# A nanobody against a helical surface of an Accumulibacter coiled-coil protein

Near the end of the target's chain sits a phenylalanine that, with an isoleucine from an earlier helix, forms a greasy patch on an otherwise highly charged surface. The target is a coiled coil domain-containing protein from Candidatus Accumulibacter, possibly just one domain of it, and the binder is a 125-residue nanobody. The structures and effects described here are unverified predictions from a computational model, and none has been measured.

Target sequence: MSLKETKDAYIGKLKLQLDEWSADLDAIEAKARQADVEFKEKYQAKAEELRYQKTLAQGRINALQEAADDAWEELRNGSESIWGTVRQTFADAKAKFANK

Starting nanobody: QVQLVESGGGLVQAGGSLRLSCAASGRTFSIRLMGWFRQAPGKEREFVAAISSISGTTYYADSVKGRFTISRDNAKNTVYLQMNSLKPEDTAVYYCAAGLSGSFFYDDPELYDYWGQGTQVTVSS

Folding the sequences together gives this model.
């Protein structure tokens, strides 16, 4: 098994997760557009927070893609807490806005 | 543009089964969520089931859990609703819907962007 295959598999998993977070963000933004004035700021504030988190996640994926094959595992290890924070922020938002 | 065409509706006796299909065409690569809604005479449209086009995660209304199964065939851009143990209260027009947003608000019809014309399901006692 080559290091390139392991790196590519890891990045592929992260890209799938980013696609799901992007879709979640799009749904929150759509909800903000239709919301009554009294709820609009709530959705907009959450969308801003999640948009920032998505940007962090995209940046980590870009850095991993550009890393040399022999350096990518150290970069992955150094970014796992950031990735965990992004995951938790999206999970918390999803739980908070879950339908009744 | 996305077009949705439902099929498979009909008349069935209580306790029976029916399988609905929803074929999507057009810009199907943009679809993130597929769902089924239903509307009985004199009632509001209600959520039935949804499936994420991204992850394949499925969602069900409580009234159909354990009886209905949503699935998809990506090669055919088709979503299915297998309805088992049908009851007279399942009688409704069933609508397929597609959302360009994700599954965050999967049971909110306002977040679905495209709708089919509907297919009648009638369950006799």

Numbering is sequential along each chain, with no antibody scheme applied. That phenylalanine is target Phe97, and the isoleucine is Ile28. The nanobody's CDR3 lays Phe104 and Phe105 against both, while its Gly102 makes a backbone-to-backbone hydrogen bond with target Ala23. Around this centre, binder Arg32 pairs with target Asp26, binder Asp108 pairs with target Lys31, and CDR2 rests on target Asp19 and Glu20. Each mutant is made from, and compared with, the best design so far, which I call the parent sequence.

## S101T

Judged against the parent sequence, S101T confers improved predicted binding. Ser101 in CDR3 packs against target Ala27, and threonine keeps that contact while also reaching Asp26. The extra methyl group probably fills a little space over the helix, where the small alanine leaves room. Thr101 is carried forward.

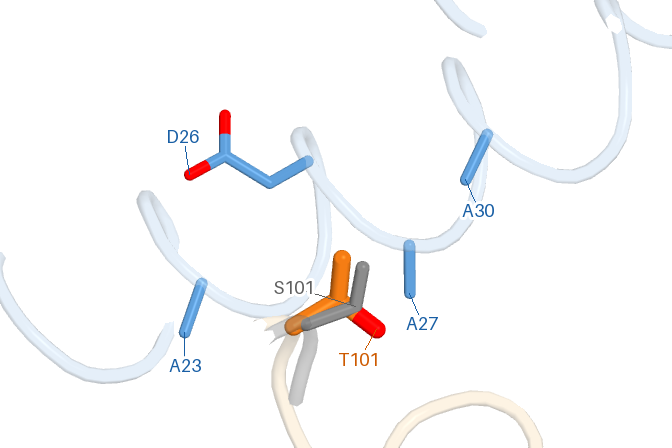
S101T beside target Ala23, Asp26, Ala27 and Ala30, with the old side chain gray, the new one orange and the target's residues blue. Dashes in these pictures mark polar contacts in a single prediction; the discussion ignores those that don't recur across predictions.

## I54L/S103K/F104L/F105V

My guess is that I54L/S103K/F104L/F105V greatly weakens binding. In the parent, Ile54 lies on target Asp19 and Glu20, Ser103 grazes Glu20, Asp24 and Lys94, and the two phenylalanines cover the hydrophobic patch. The mutant has no reliable docked position. Removing both rings is a plausible cause, but I cannot separate it from the other mutations.

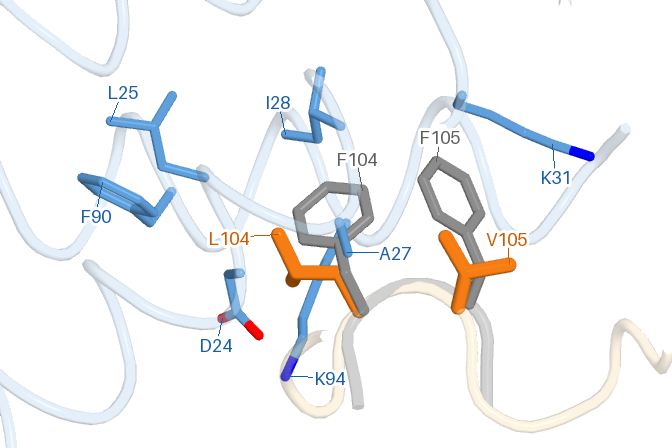
F104L and F105V laid onto the parent's pose, near target Asp24, Ile28, Lys31 and Lys94.

## F104W/F105Y/D108E/E110D

Predicted binding for F104W/F105Y/D108E/E110D seems far weaker than for the parent sequence. Each substitution looks conservative, yet together they alter both rings on the patch, lengthen the acid paired with target Lys31 and shorten the one that brushes Gln34. The model finds no convincing complex, and no single mutation can be blamed.

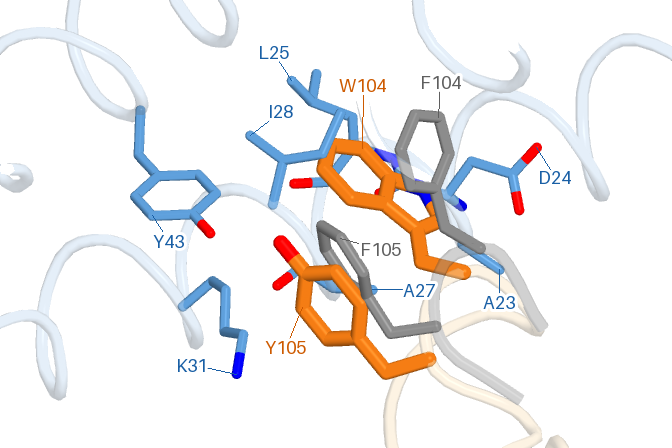
F104W and F105Y superimposed on the parent's pose, with target Asp24, Ile28, Lys31 and Tyr43.

## F104V

The F104V form of the binder is expected to grip the target about as tightly as the parent. Valine keeps target Asp24, Ile28 and Phe97 and picks up Ala27. It gives up Ala93, Lys94 and the backbone hydrogen bond to Asp24, and binder Ser55 loses its bond to target Glu20. Apparently a small hydrophobic side chain is enough to hold the near side of the patch. The parent keeps Phe104.

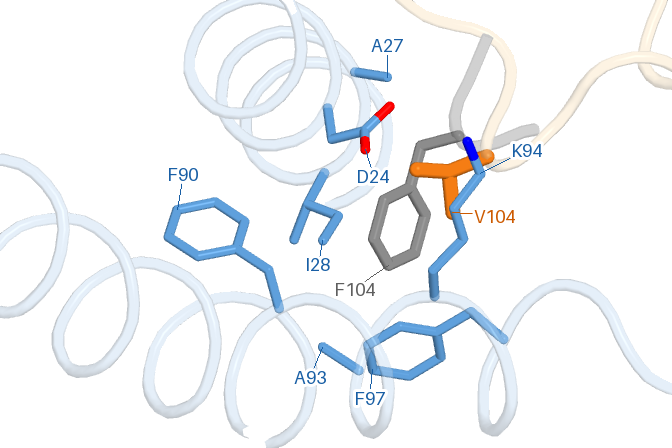
F104V among target Asp24, Ala27, Ile28, Ala93, Lys94 and Phe97.

## S52N/I54L/T101S/G102A

For S52N/I54L/T101S/G102A, the computed verdict is much worse binding, with no dependable pose. The mutant changes two CDR2 residues near target Glu20, undoes the earlier threonine gain and adds a methyl group to Gly102. Since that glycine's backbone bonds to target Ala23, there may be little room for a side chain, though this mutant does not isolate the effect.

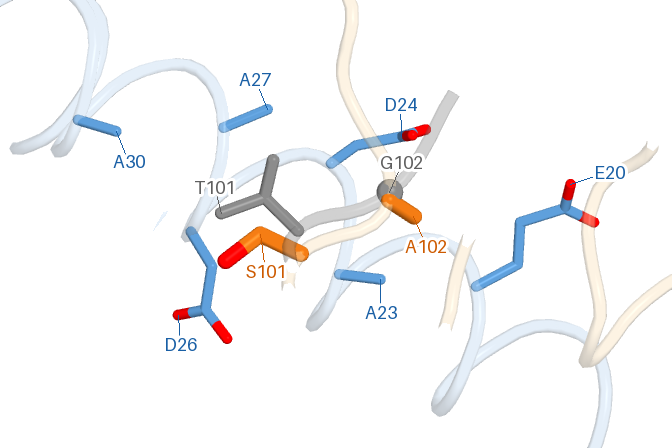
T101S and G102A placed on the parent's pose, facing target Ala23, Asp24, Asp26 and Ala27.

## S55H

Relative to the parent sequence, S55H sharply diminishes predicted binding. Ser55 in CDR2 hydrogen bonds to target Glu20, and with histidine there the nanobody no longer docks convincingly. F104V sheds the same bond at little cost, so I suspect the trouble is fitting an imidazole ring so close to the helix.

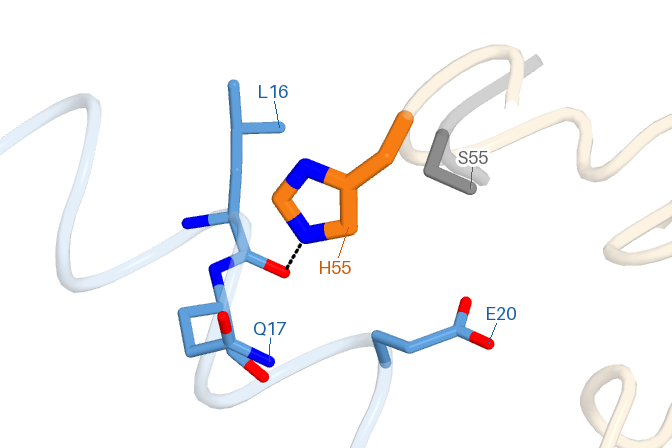
S55H next to target Leu16, Gln17 and Glu20.

## S55R/T101D/F105Y/E110D

I expect S55R/T101D/F105Y/E110D to weaken binding severely, as no credible complex emerges. Arginine could in principle pair with target Glu20, but it is far larger than the serine it replaces. Asp101 brings a negative charge toward target Asp26, Tyr105 adds a hydroxyl at the hydrophobic patch, and Asp110 shortens a marginal contact. Any of these might contribute.

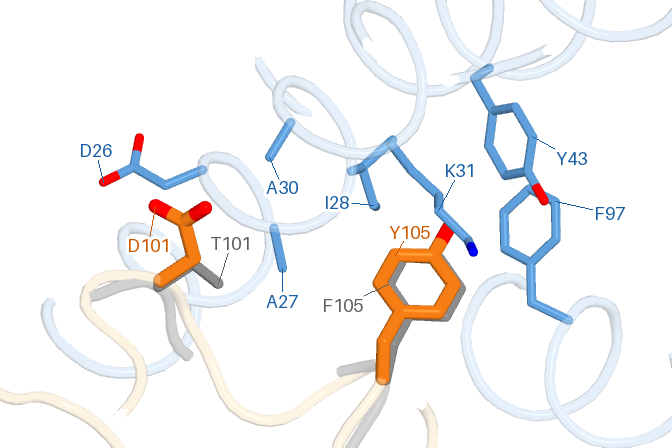
F105Y and T101D overlaid on the parent's pose, with target Asp26, Ala27, Ile28, Tyr43 and Phe97.

## D108S

Modelled binding for the D108S mutant looks far weaker than for the parent. Asp108 in CDR3 forms a salt bridge with target Lys31, whose side chain also packs against binder Phe105. Serine is shorter and uncharged, and the mutant has no settled pose. I infer that the charge pair helps pin this part of the loop to the helix.

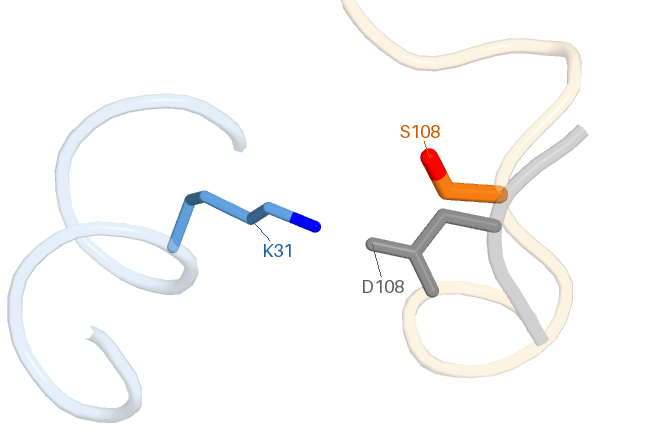
D108S opposite target Lys31.

## F104Y

The F104Y binder is predicted to hold the target less tightly than the parent. Tyrosine keeps the packing on target Asp24, Ile28, Ala93, Lys94 and Phe97, and adds hydrogen bonds to the backbone of Phe90, Ala93 and Lys94, while the bond from its own backbone to Asp24 disappears. The contacts do not readily explain the decline. Perhaps the new bonds fail to repay the cost of stripping water from the hydroxyl.

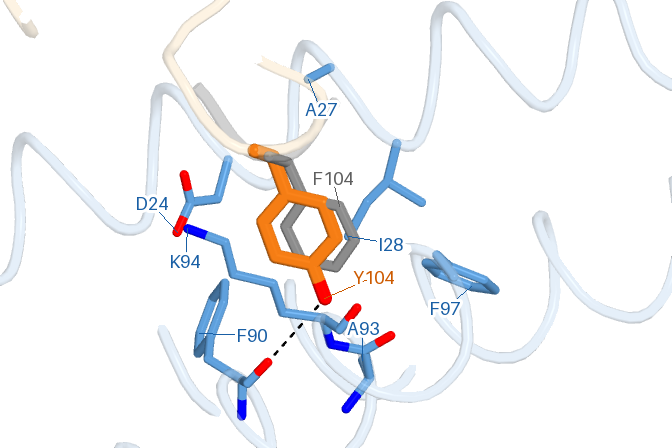
F104Y surrounded by target Asp24, Ile28, Phe90, Ala93, Lys94 and Phe97.

## I54Y/T101Y/G102H/F105Y

The prediction for I54Y/T101Y/G102H/F105Y is a large loss of binding. Rings replace three residues that lie against the helix running from target Asp19 to Ala27, and Phe105 again gains a hydroxyl. No trustworthy pose remains. Crowding is my best guess, although I cannot say which position matters most.

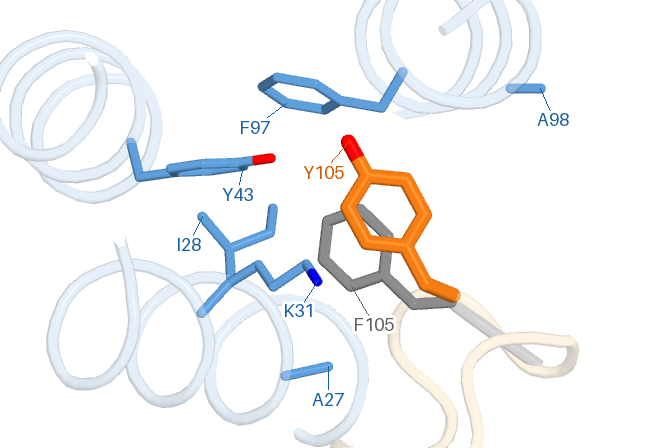
F105Y from this mutant, laid onto the parent's pose beside target Ile28, Lys31, Tyr43 and Phe97.

## R32Y

Compared with the parent sequence, R32Y confers greatly diminished binding in the model. Arg32 in CDR1 lies across target Ala23 and ends in a salt bridge with Asp26. Tyrosine could offer packing but no positive charge, and the mutant fails to settle on the target. This charge pair looks like another anchor.

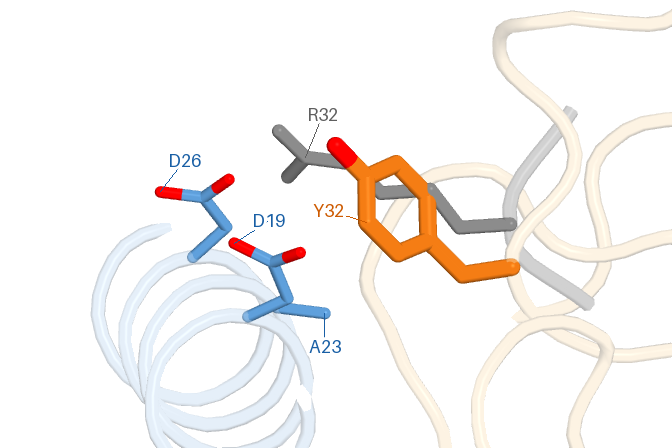
R32Y near target Asp19, Ala23 and Asp26.

## Y59N

My reading of the prediction is that Y59N leaves binding essentially unchanged. Tyr59, on the flank of CDR2, only skims target Glu20 and Lys94, and asparagine makes no persistent contact at all. The ring evidently contributes little, but removing it gains nothing, so Tyr59 stays.

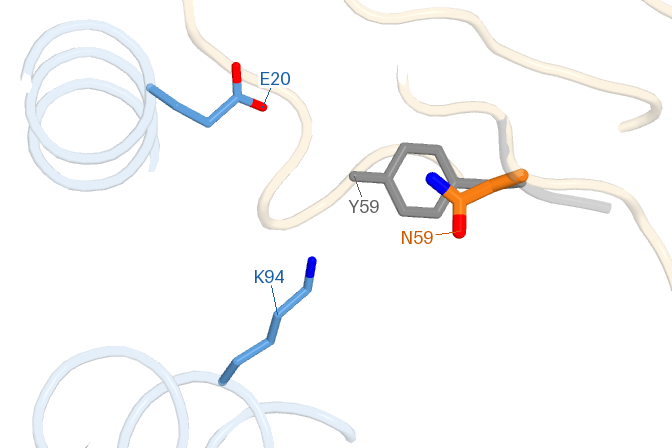
Y59N with target Glu20 and Lys94.

## S55T

Computed binding strength for S55T seems about level with the parent sequence. Threonine preserves the hydrogen bond to target Glu20 and adds some packing against the same residue. Set beside the histidine result, this suggests that a compact hydroxyl side chain suits the position. The parent retains Ser55.

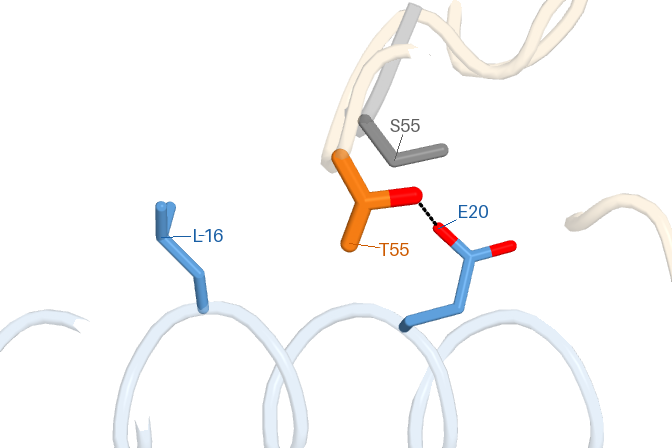
S55T beside target Leu16 and Glu20.

## F105I

The F105I form is expected to grip far less tightly than the parent. Phe105 spreads over target Ala27, Ile28, Lys31, Tyr43 and Phe97, and with isoleucine no convincing pose survives. Hydrophobicity alone appears insufficient here, probably because a short branched side chain cannot span what the flat ring covers. Its neighbour at 104, which accepts valine, is much more forgiving.

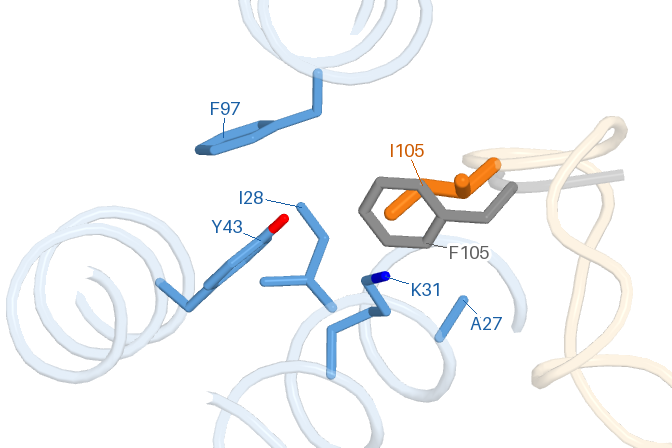
F105I against target Ala27, Ile28, Lys31, Tyr43 and Phe97.

## Y59W

For Y59W, the modelled verdict is much worse binding, with no reliable complex. The tyrosine's faint contacts with target Glu20 and Lys94 do not account for so large an effect. Given that asparagine is tolerated, the indole may crowd the target or the neighbouring binder loops. A position that contributes little can still have a size limit.

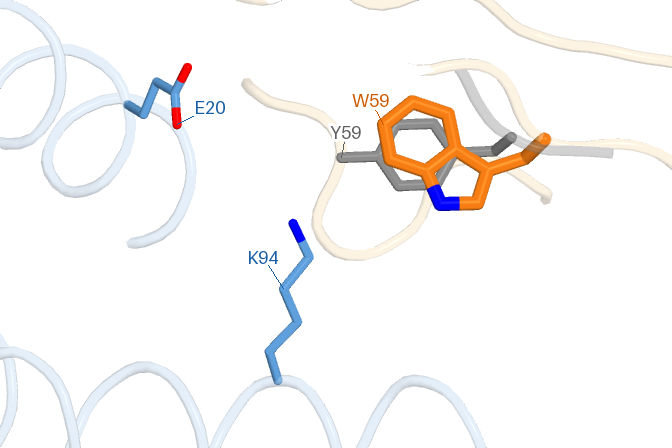
Y59W near target Glu20 and Lys94.

## I54E/Y59V/F104Y/D108N

Measured by prediction against the parent sequence, I54E/Y59V/F104Y/D108N confers much poorer binding and yields no clear pose. Glu54 puts an acid where isoleucine rests on target Asp19 and Glu20, Val59 trims a peripheral ring, and Asn108 removes the charge facing target Lys31. Tyr104 is already unfavourable alone. There are several plausible causes, and their shares are unknown.

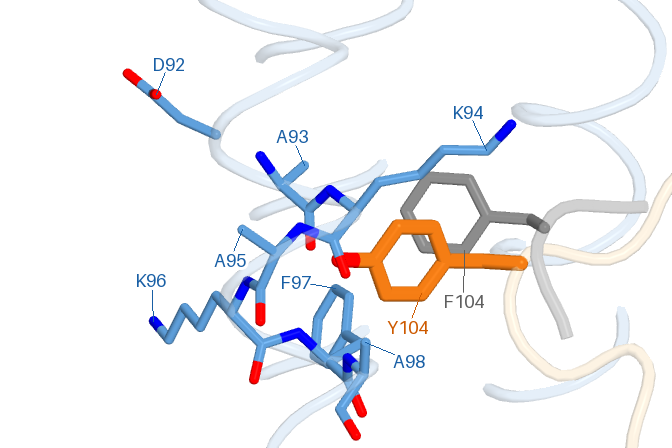
F104Y from this mutant, set on the parent's pose beside target Ala93, Lys94, Phe97 and Ala98.

## S52R

I expect S52R to weaken binding greatly. Ser52 in CDR2 makes only glancing contact with target Glu20, so an arginine might seem a ready way to add a salt bridge. Instead the model cannot place the nanobody with any assurance. The long side chain may not fit, or its charge may come too near target Lys94.

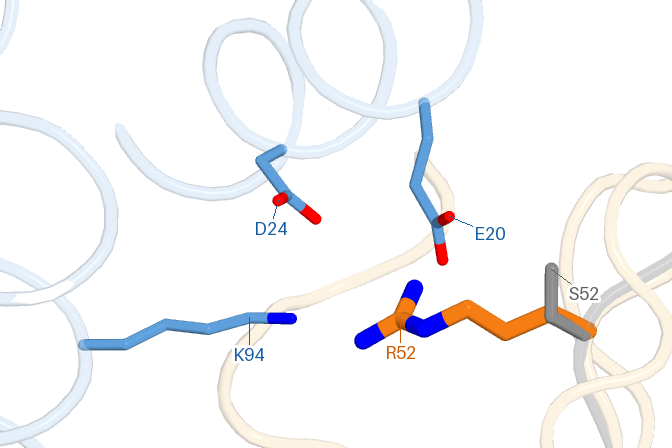
S52R laid onto the parent's pose, with target Glu20, Asp24 and Lys94.

## F104W

Predicted binding for F104W seems stronger than for the parent sequence. Tryptophan keeps target Asp24, Ala93 and Lys94 and, in place of Ile28 and Phe97, reaches Leu50, Phe90 and Ala98. It hydrogen bonds to Asp24, plausibly through the indole NH, and its backbone pairs with that of target Asn99. Elsewhere, binder Tyr106 now packs on Asn99 and Leu111 on Ala30, while Ile54 loses Asp19 and Ser55 loses its bond to Glu20.

I infer that the larger ring fills space between the helices that valine, phenylalanine and tyrosine leave unused. The same mutation is present in the unfavourable F104W/F105Y/D108E/E110D, so that loss likely comes from its companions or from the combination. Trp104 joins the parent sequence.

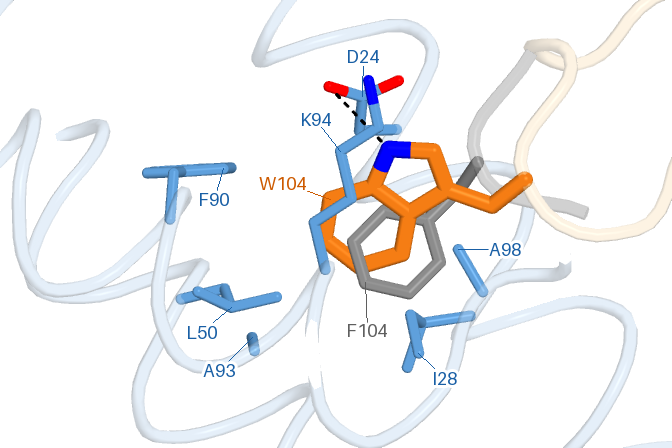
F104W among target Asp24, Leu50, Phe90, Ala93, Lys94 and Ala98.

## Y106R/D107N/E110S/L111M

The Y106R/D107N/E110S/L111M binder is predicted to grip more tightly than its Trp104 parent. In CDR3, Ser110 hydrogen bonds to target Gln34, where the glutamate only packs, and Met111 lies on Ala27 instead of the leucine's Ala30. Arg106 gives up the tyrosine's packing on target Asn99 and merely brushes it, as position 107 does before and after. Binder Ile54 also regains target Asp19.

The mutations remove two acids and add a base, which may suit the acidic stretch of the target helix, but none is tested alone. All four are carried forward.

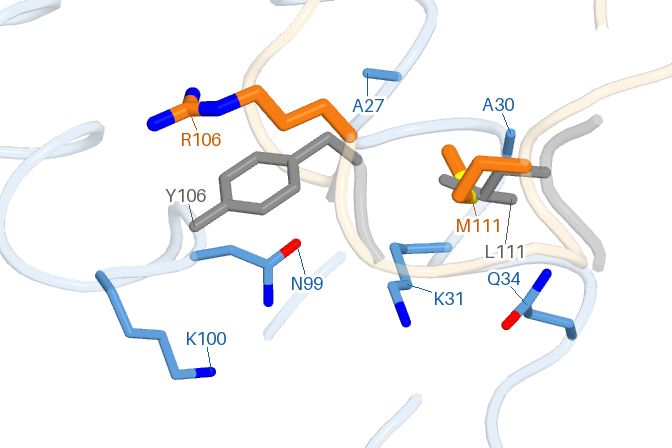
L111M and Y106R with target Ala27, Ala30, Gln34 and Asn99.

## What this target wants from a binder

The best design overall is S101T/F104W/Y106R/D107N/E110S/L111M, and its predicted binding is far better than that of the starting nanobody.

Final nanobody: QVQLVESGGGLVQAGGSLRLSCAASGRTFSIRLMGWFRQAPGKEREFVAAISSISGTTYYADSVKGRFTISRDNAKNTVYLQMNSLKPEDTAVYYCAAGLTGSWFRNDPSMYDYWGQGTQVTVSS

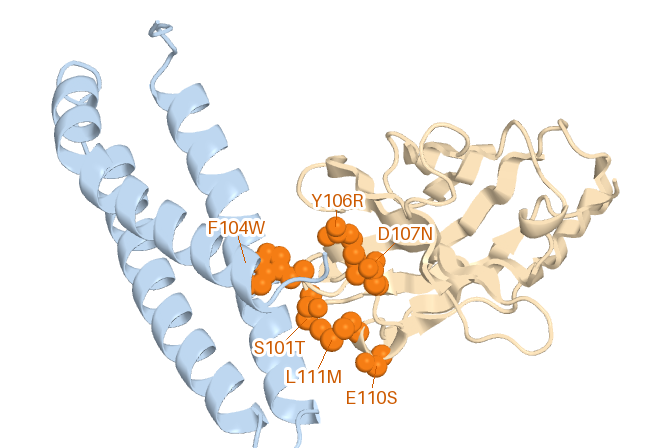
The whole final complex, with the target pale blue, the binder pale orange and the side chains that differ from the start as orange spheres.

The interface is modelled with confidence, and its centre is a pair of CDR3 rings. The predictions favor tryptophan at 104, which in the final complex touches target Ile28 again as well as Leu50 and Phe90, and hydrogen bonds to Asp24. They favor keeping phenylalanine at 105, across target Ile28, Tyr43 and Phe97. On either side they favor opposite charges, with binder Arg32 facing target Asp26 and binder Asp108 facing target Lys31.

Where the binder lies close to the helix, the preferred designs use compact residues. Thr101 packs on target Asp26 and Ala27, and Gly102 bonds to the backbone of Ala23. In CDR2, Ile54 rests on target Asp19 and Glu20, while Ser52 and Ser55 both hydrogen bond to Glu20 in the final complex, and threonine should serve equally well at 55. At the rim, Ser110 and Met111 are favored only as part of a group with Arg106 and Asn107.

The predictions argue against bulky replacements at binder positions 52, 55 and 59, against tyrosine at 104 or isoleucine at 105, and against giving up either salt bridge.